The target is an aldo/keto reductase from a Bacillota bacterium, one of a family of enzymes that typically use NAD(P)H to reduce carbonyl groups; the chain modelled here may be only one domain of it.

Target sequence: MIGSAIGFGTWQIPDGETAVSAVLTALENGYRHIDTAAAYDNEASVGKAIKKSEIPREDLFITSKVWNTERGYNKTKTAFEKTLAELQLDYLDLYLIHWPANAKQFSNWKELNQNTWRALEELYKAGKIKAIGVSNFLSHHLKPLMENCEIKPMVNQICF

The binder is a 64-residue miniprotein, and each mutant was built on the best design so far, called the template.

Starting binder sequence: MLINDGVLEIEPGVMAPIIAVFPDDVSDEEMERIRRELEKEFPEQNVYLVRESDYPSFQLRIKR

Predicted structure:
Amino acid sequence: MIGSAIGFGTWQIPDGETAVSAVLTALENGYRHIDTAAAYDNEASVGKAIKKSEIPREDLFITSKVWNTERGYNKTKTAFEKTLAELQLDYLDLYLIHWPANAKQFSNWKELNQNTWRALEELYKAGKIKAIGVSNFLSHHLKPLMENCEIKPMVNQICF
Amino acid sequence: MLINDGVLEIEPGVMAPIIAVFPDDVSDEEMERIRRELEKEFPEQNVYLVRESDYPSFQLRIKR
Repeated sequence: MIGSAIGFGTWQIPDGETAVSAVLTALENGYRHIDTAAAYDNEASVGKAIKKSEIPREDLFITSKVWNTERGYNKTKTAFEKTLAELQLDYLDLYLIHWPANAKQFSNWKELNQNTWRALEELYKAGKIKAIGVSNFLSHHLKPLMENCEIKPMVNQICF
Repeated sequence: MLINDGVLEIEPGVMAPIIAVFPDDVSDEEMERIRRELEKEFPEQNVYLVRESDYPSFQLRIKR
């Protein structure tokens, strides 16, 4: 299970009233970090709950993640804008590459990770994301990324 | 740093921390074993252990 490391995680919560209610209840109980992802298929419900809570945006920390099907510079930028639209937010506090591309799946896995990261760097510099990082990267994924990046990943979140 | 006051500061320009996330039912002993494995994998990065129930106080903040 990919759970919330840093806040309330929305993994496996059905989209719709269930997800809205769960997120809103977490916020009512004092959670201020919501950890979601495009792959969880419930970002629109997360956004609705945030709006209903009426908690000032600056008091919230919202994390999302770009999914494996949207690797590369252009796809990542498009996926990010979809995530913002569904969440009904103007920015994210943290945006992560959900999983590294790897050599078993892609001969160009290093370039895919670098191009995905380049999109995150651009969004960070534009002020659309306050911190950018990676998730589930092992050292052999991280080393070539760091050798070719302008901005180093600020977090590596590994779920067990 | 996980722990005092529940604030983890992200520091640009410093090696990224490893945030290891565990289900609540994982024992402290198993979490510590995994910490040691992660320290071997990432010898230059700080490792923070977090349970899913580390609520309500956990915050990330970018250090300036």

The site on the target centered on an exposed strand, V155 to C159, with M154 and F160 at its ends. On one side lay L138, S139 and L142; on the other, Y31, H33, D35 and F61, with K130 and A131 nearby. The binder laid its own strand, residues 17 to 22, along the target's strand through backbone hydrogen bonds, while its helices and its last strand reached the flanks. All structures and outcomes here are computed: they describe predicted changes in binding, and nothing was measured.

The first mutant carried M15I/E41G. In the starting design, M15 lay against the target's M146, and E41 hydrogen-bonded to S139 through both that residue's side chain and its backbone. The mutant was computed to be unfavorable, so the starting design remained the template. The model could not place it with confidence, leaving no new contacts to read. Glycine has no side chain to replace the glutamate's hydrogen bonds, a possible reason, though M15I may have contributed.

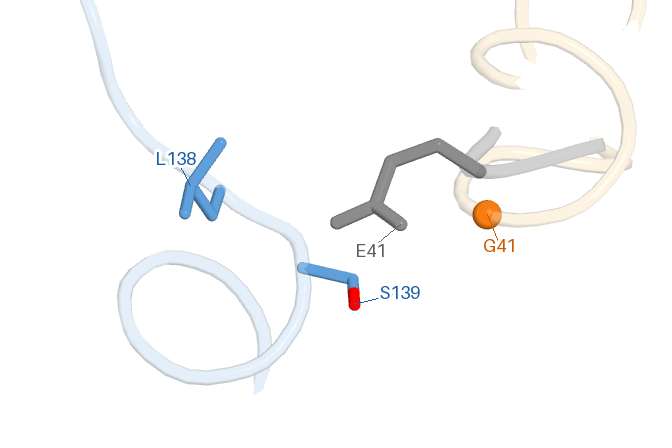
Close-up of E41G, with the old side chain in gray, the new one in orange and the target's L138 and S139 in blue. Each close-up shows one of several predicted models, with close polar atoms joined by dashes; the text counts only contacts that most of the models share.

Next came L38E/F58I. L38 sat against the target's F160, and F58 against its I6. This mutant was less likely to bind, by the model, and the template stood. Again there was no trustworthy pose. Placing a charged glutamate where leucine had met an aromatic ring is a plausible cause, but the pair was not separated.

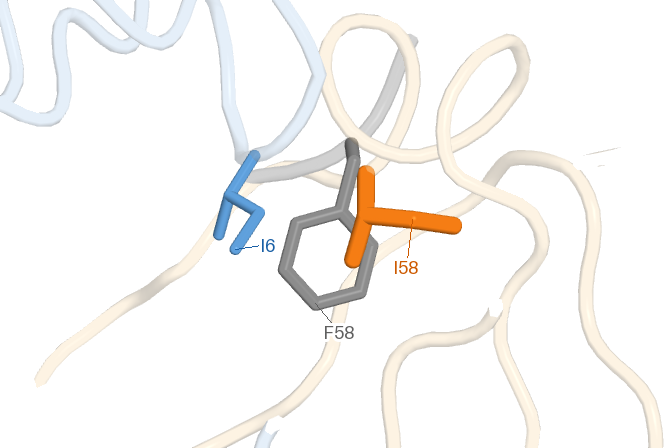
Close-up of F58I, with the target's I6.

The third mutant combined A16M/I18V/Y55F/F58I. A16 touched the target's M154 and V155, I18 its N156 and I158, Y55 its Y31, and F58 its I6. The combination was computed to be far more favorable, and all four substitutions entered the template. M16 now reached L142, P153, M154, V155 and N156, while V18 kept only I158. F55 packed against H33, D35 and Q157, and the backbones of F55 and I58 both hydrogen-bonded to H33. The longer, apolar methionine probably helped by covering more surface, but no single substitution can be credited.

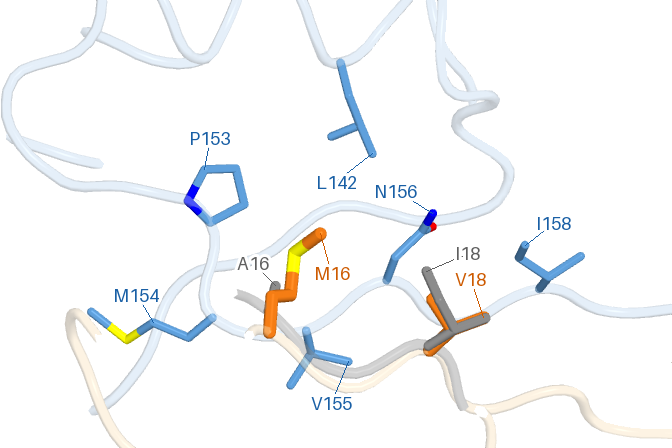
Close-up of A16M and I18V, with the target's L142, P153, M154, V155, N156 and I158.

On that template, a mutant carried F42W/I62R. F42 filled a pocket formed by the target's L138, S139, L142 and I158; I62 lay on F61, K130 and A131. The model made this mutant less likely to bind, and it was dropped. W42 gained F137 but lost I158, and R62 held no lasting contact. Arginine brings positive charge near the target's K130, which may explain part of the loss.

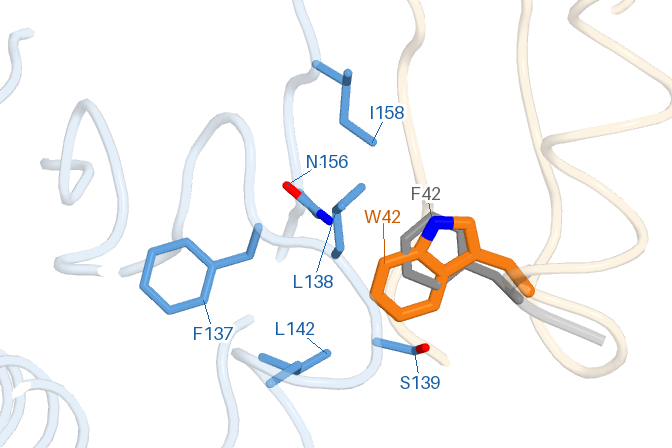
Close-up of F42W, with the target's F137, L138, S139, L142, N156 and I158.

The following mutant was F55K/S57Y. F55 was the aromatic residue set against the target's H33, D35 and Q157, while S57 only grazed Y31. The change was computed to be unfavorable, and the template was kept. The binder shifted in its predicted pose: K55 moved to I6, and Y57 found no steady partner. Lysine cannot replace phenylalanine's aromatic surface, a likely factor, although S57Y changed too.

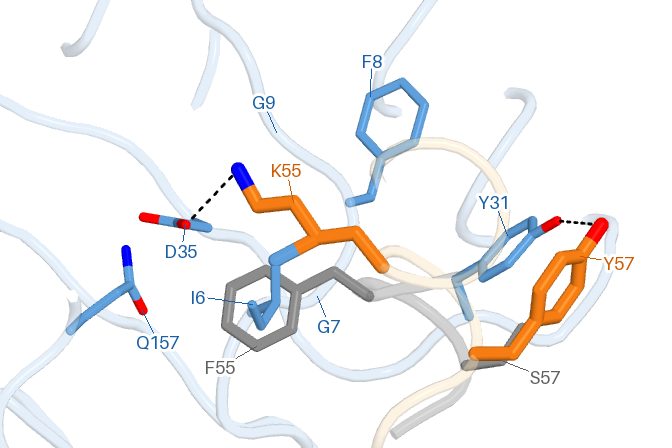
Close-up of F55K and S57Y, with the target's I6, G7, F8, G9, Y31, D35 and Q157.

Then P17A/S57K was tried. P17 began the binder's pairing strand, with a backbone hydrogen bond to the target's N156; S57 remained at the margin near Y31. This mutant was more likely to bind, by the model, and both substitutions were carried forward. A17 bonded through its backbone to M154 as well as N156, while K57 still only brushed Y31. Proline lacks the backbone N–H that alanine has, so the extra bond is a reasonable explanation, though S57K may have shared in the gain.

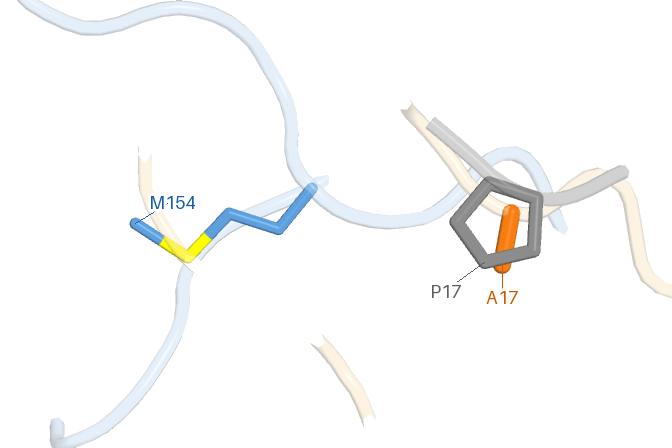
Close-up of P17A, with the target's M154.

F55I/L60I followed. F55 held its place by the target's H33, D35 and Q157, and L60 packed on H33 and F61. The pair was computed to be unfavorable and was not kept. I55 turned to I6 and G7, losing its earlier partners, and I60 exchanged H33 for I6. Isoleucine is apolar but not aromatic, which may matter at position 55; the effect of L60I cannot be separated.

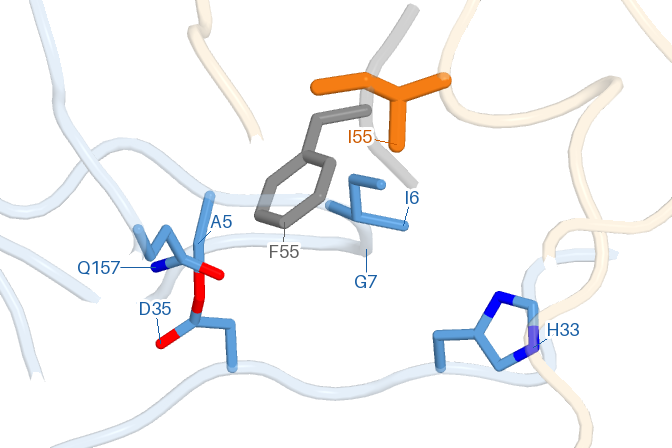
Close-up of F55I, with the target's A5, I6, G7, H33, D35 and Q157.

The next mutant held E41Q/E52I. E41 made its hydrogen bonds to the target's S139, while E52 lay at the edge, near G7 and W11. The model rated it about even with the template, which stayed in place. Q41 still packed on S139 but no longer hydrogen-bonded to it, and I52 touched M1. Glutamine is close to glutamate in size, which may be why the swap was tolerated, unless I52 offset a loss.

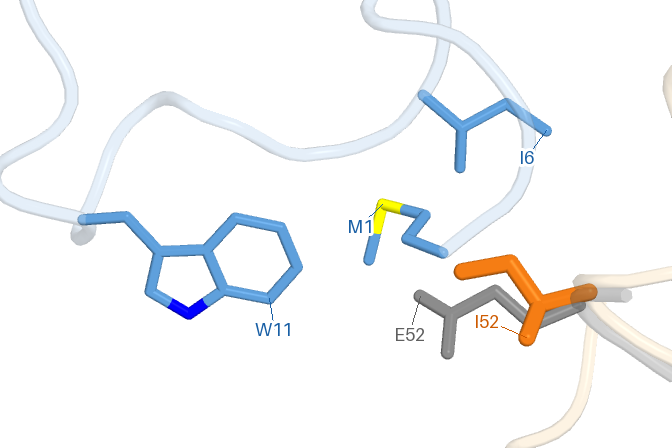
Close-up of E52I, with the target's M1, I6 and W11.

After that came V21I/Q59E. V21 paired through its backbone with the target's I158 and F160; Q59 touched nothing on the target. The mutant was computed to be favorable, and both substitutions joined the template. I21 kept the pairing and added packing on Q157, whereas E59 remained free of contact. Isoleucine's extra carbon is the visible difference at the interface, although a contribution from Q59E cannot be excluded.

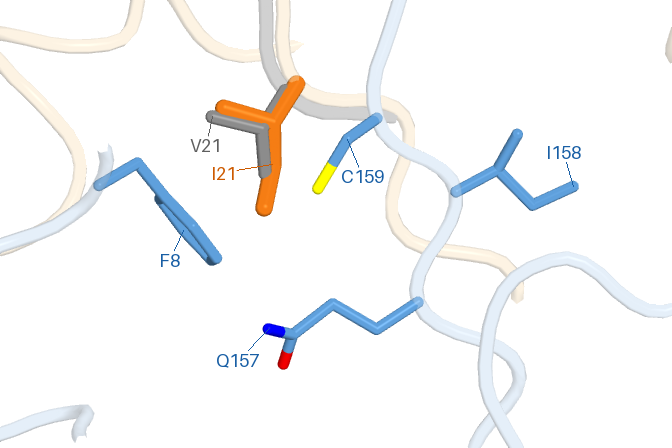
Close-up of V21I, with the target's F8, Q157, I158 and C159.

Another mutant, E41D/L60M, returned to two earlier positions. E41 was still bonded to the target's S139, and L60 still packed on H33 and F61. By the model, it was about as likely to bind as the template, which was retained. The shorter D41 hardly reached S139, while M60 kept both of its partners. Methionine's similar apolar character may account for that, but the near-even result could also hide opposing effects.

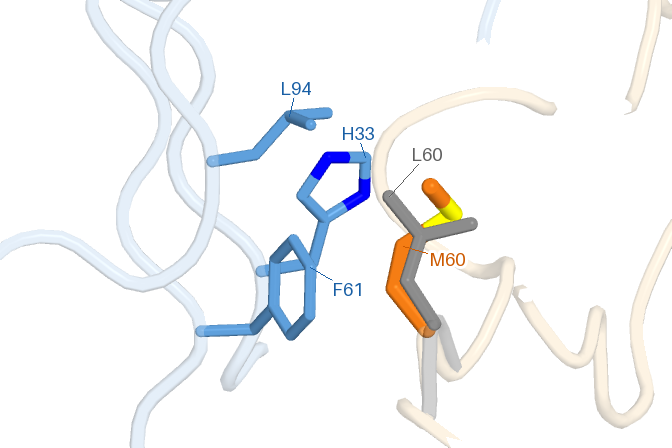
Close-up of L60M, with the target's H33, F61 and L94.

L38K/F55Q was next. L38 rested on the target's F160; F55 packed on F8, H33, D35 and Q157. The mutant was much less likely to bind, by the model, so neither substitution survived. K38 still lay on F160, but Q55 held only I6, the whole pose shifted, and I58 lost its backbone bond to H33. Replacing an aromatic side chain with a polar one is the likelier cause, though L38K may have added to it.

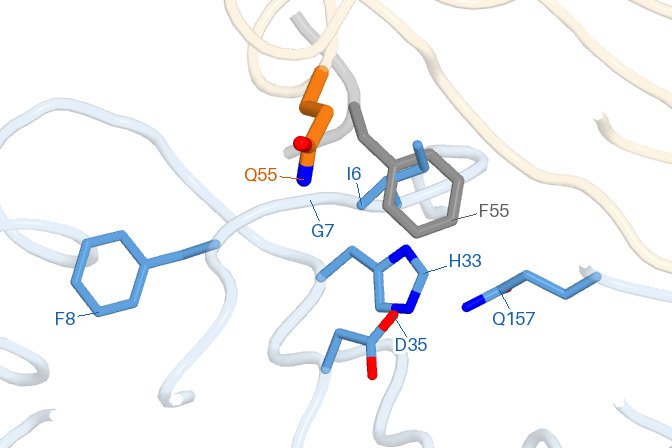
Close-up of F55Q, with the target's I6, G7, F8, H33, D35 and Q157.

The mutant after it carried P23V/E41Y. P23 packed against the target's F160, and E41 still engaged S139. It was computed to be strongly unfavorable, and the template was unchanged. V23 lost F160, Y41 barely met S139, and the pose moved, costing F55 its contacts with H33. Tyrosine is far bulkier than glutamate and carries no charge, which may have disturbed this spot, but the loss of P23 is an equally open explanation.

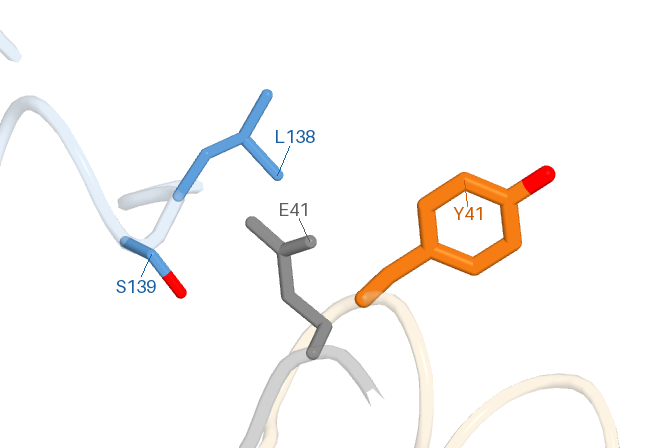
Close-up of E41Y, with the target's L138 and S139.

V18A/A20I altered the pairing strand itself. V18 sat lightly against the target's N156 and I158, and A20 packed on F160. This version was less likely to bind, by the model, and was set aside. I20 kept F160 and gained I158, but A18 lost I158, and farther away the backbone bond from F55 to H33 disappeared. Alanine offers less apolar surface than valine, perhaps part of the reason; the added bulk at position 20 brought no net benefit.

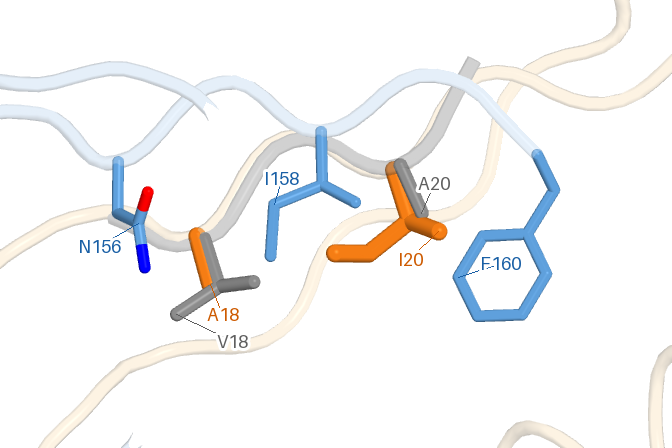
Close-up of V18A and A20I, with the target's N156, I158 and F160.

F42S/I62K revisited another earlier pair. F42 filled the pocket by the target's L138, S139, L142 and I158, and I62 lay on F61, D93, K130 and A131. The result was computed to be highly unfavorable, and the template remained. S42 touched nothing steadily. K62 hydrogen-bonded to the backbone of K130 but gave up its other partners. Serine is too small and polar to replace phenylalanine in an apolar pocket, the most evident reason, though I62K may also have hurt.

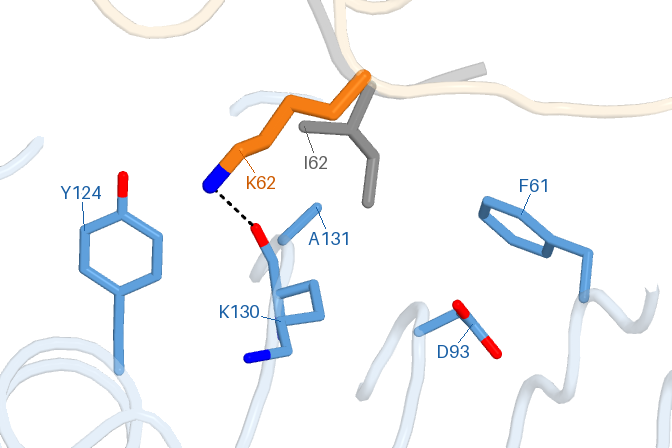
Close-up of I62K, with the target's F61, D93, Y124, K130 and A131.

V14G/M15P changed the loop just ahead of the pairing strand, where neither V14 nor M15 had a steady contact with the target. The mutant was more likely to bind, by the model, and G14 and P15 became part of the template. Neither new residue touched the target, so the contacts do not explain the gain.

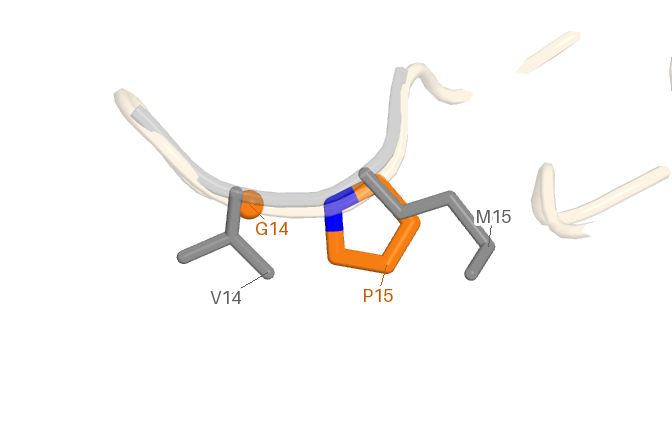
Close-up of V14G and M15P, with no target residue near enough to be drawn.

Next in line was E41H/K57L. E41 kept its hydrogen bonds to the target's S139, and K57 by now packed on Y31. The pair was computed to be unfavorable and was discarded. H41 scarcely touched S139, F42 lost I158, and L57 still packed on Y31. Losing the glutamate's bonds fits the result, but a cost from K57L is possible.

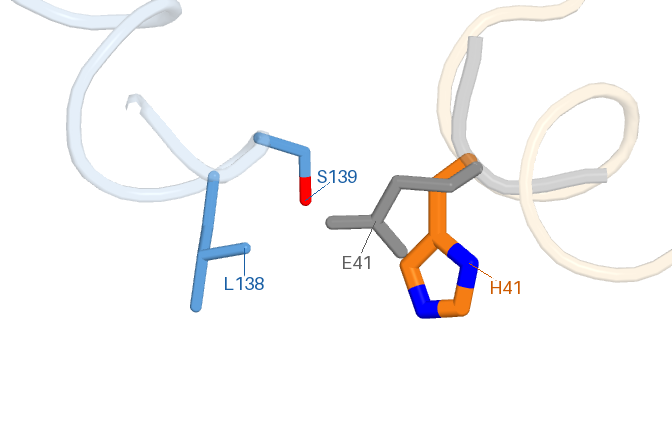
Close-up of E41H, with the target's L138 and S139.

A four-part mutant, E52Q/F55N/K57Q/L60I, came next. E52 grazed the target's A5, F55 packed on H33, D35 and Q157, K57 lay on Y31, and L60 on H33 and F61. It was less likely to bind, by the model, and the template stayed. N55 gained hydrogen bonds to the backbones of A5 and G7 but lost its former partners; Q57 lost Y31, and I60 added I6. The small polar asparagine could not supply the aromatic packing, a probable factor among four changes.

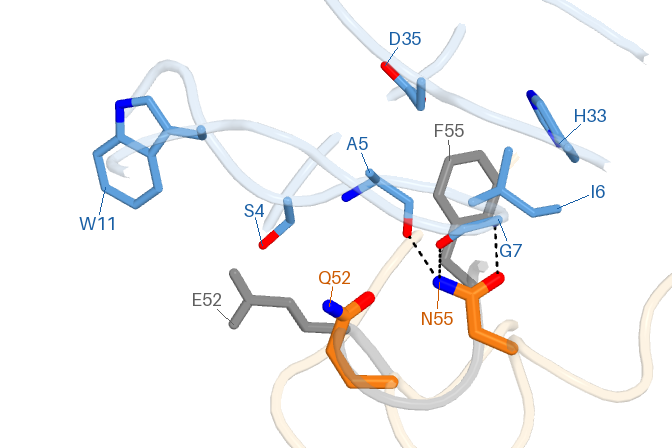
Close-up of E52Q and F55N, with the target's S4, A5, I6, G7, W11, H33 and D35.

I21E/I58F then altered two positions that had changed before. I21 packed on the target's Q157 within the paired strands, and the backbone of I58 bonded to H33. The mutant was computed to be strongly unfavorable and was rejected. E21 actually gained hydrogen bonds, to Q157 and to the backbones of A5 and I6, but its negative charge lay close to D35. That repulsion may have outweighed the new bonds. F58 barely touched I6 and no longer bonded to H33, so it may share the blame.

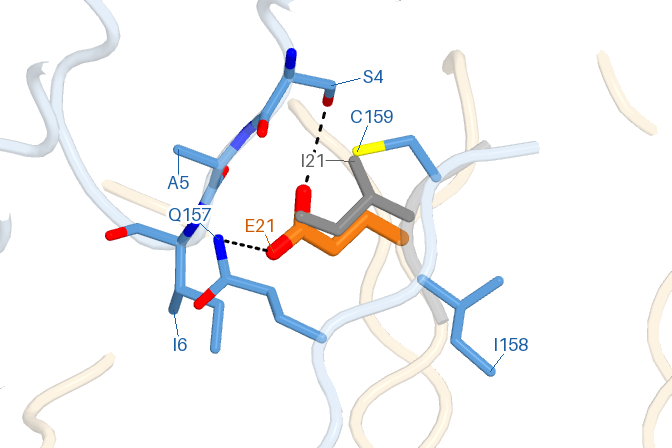
Close-up of I21E, with the target's S4, A5, I6, Q157, I158 and C159.

The last mutant was F55L/R61E. F55 again packed on the target's H33, D35 and Q157, while R61 only skimmed F61. It was less likely to bind, by the model, and the template held. L55 slid to A5 and I6 and formed a backbone bond with G7, while E61 remained marginal. As with isoleucine, an apolar side chain without an aromatic ring did not hold the original contacts, though R61E was not tested alone.

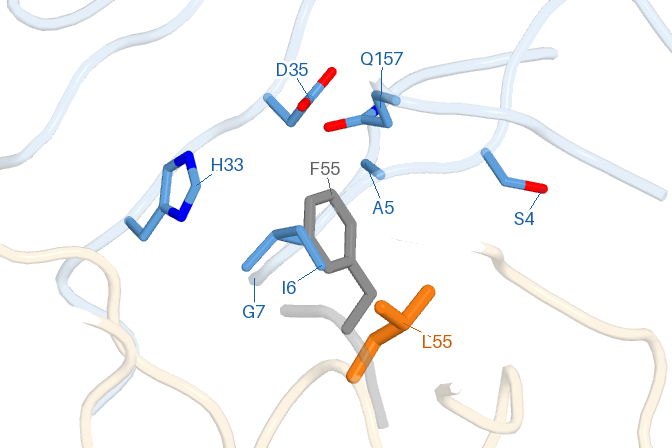
Close-up of F55L, with the target's S4, A5, I6, G7, H33, D35 and Q157.

The best design was therefore the template that had taken up V14G/M15P. It differs from the start by V14G/M15P/A16M/P17A/I18V/V21I/Y55F/S57K/F58I/Q59E and is computed to be far more likely to bind than the starting design, with a confidently predicted interface.

Final binder sequence: MLINDGVLEIEPGGPMAVIAIFPDDVSDEEMERIRRELEKEFPEQNVYLVRESDFPKIELRIKR

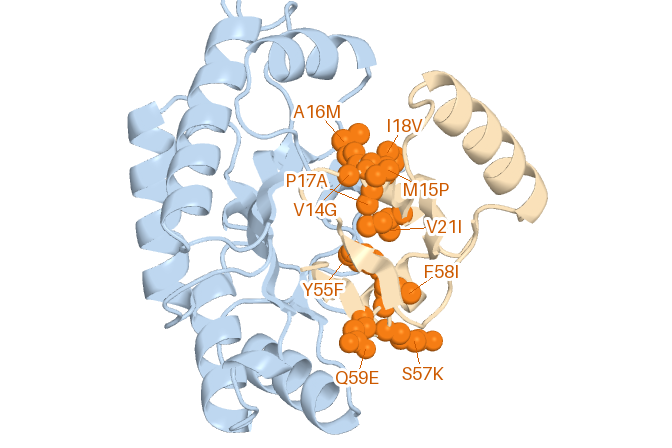
The whole final complex, with the target in pale blue, the binder in pale orange and the side chains that differ from the start as orange spheres.

What the predictions favor, first, is a binder strand that pairs with the target's M154 to F160. Position 17 seems better without proline, and position 21 suits a branched apolar residue; glutamate there, close to the target's D35, went with a large predicted loss. Position 16 suits a long apolar side chain that spreads over M154 and its neighbors.

Phenylalanine at position 55 is the most consistent preference. Lysine, isoleucine, glutamine, asparagine and leucine all lost its contacts with the target's H33, D35 and Q157, and every mutant carrying one was predicted to be worse, though always alongside another change. Position 42 likewise favors phenylalanine: tryptophan and serine both came with losses, the serine mutant's being larger. An apolar residue is the safer choice at position 62, beside the target's K130, and at position 38, against F160, because the charged replacements appeared only in losing mutants.

At position 41, glutamate, glutamine and aspartate look acceptable, whereas glycine, histidine and tyrosine accompanied losses. The hydrogen bonds to the target's S139 therefore seem useful but not essential. At position 60, leucine or methionine appears safe, while isoleucine remains doubtful because it was tried only with changes at position 55. Lysine at position 57 is compatible with the best design, but its own share is unproven. Finally, new hydrogen bonds did not make up for lost apolar packing or a badly placed charge, and the loop at positions 14 and 15 can matter in the predictions without touching the target at all.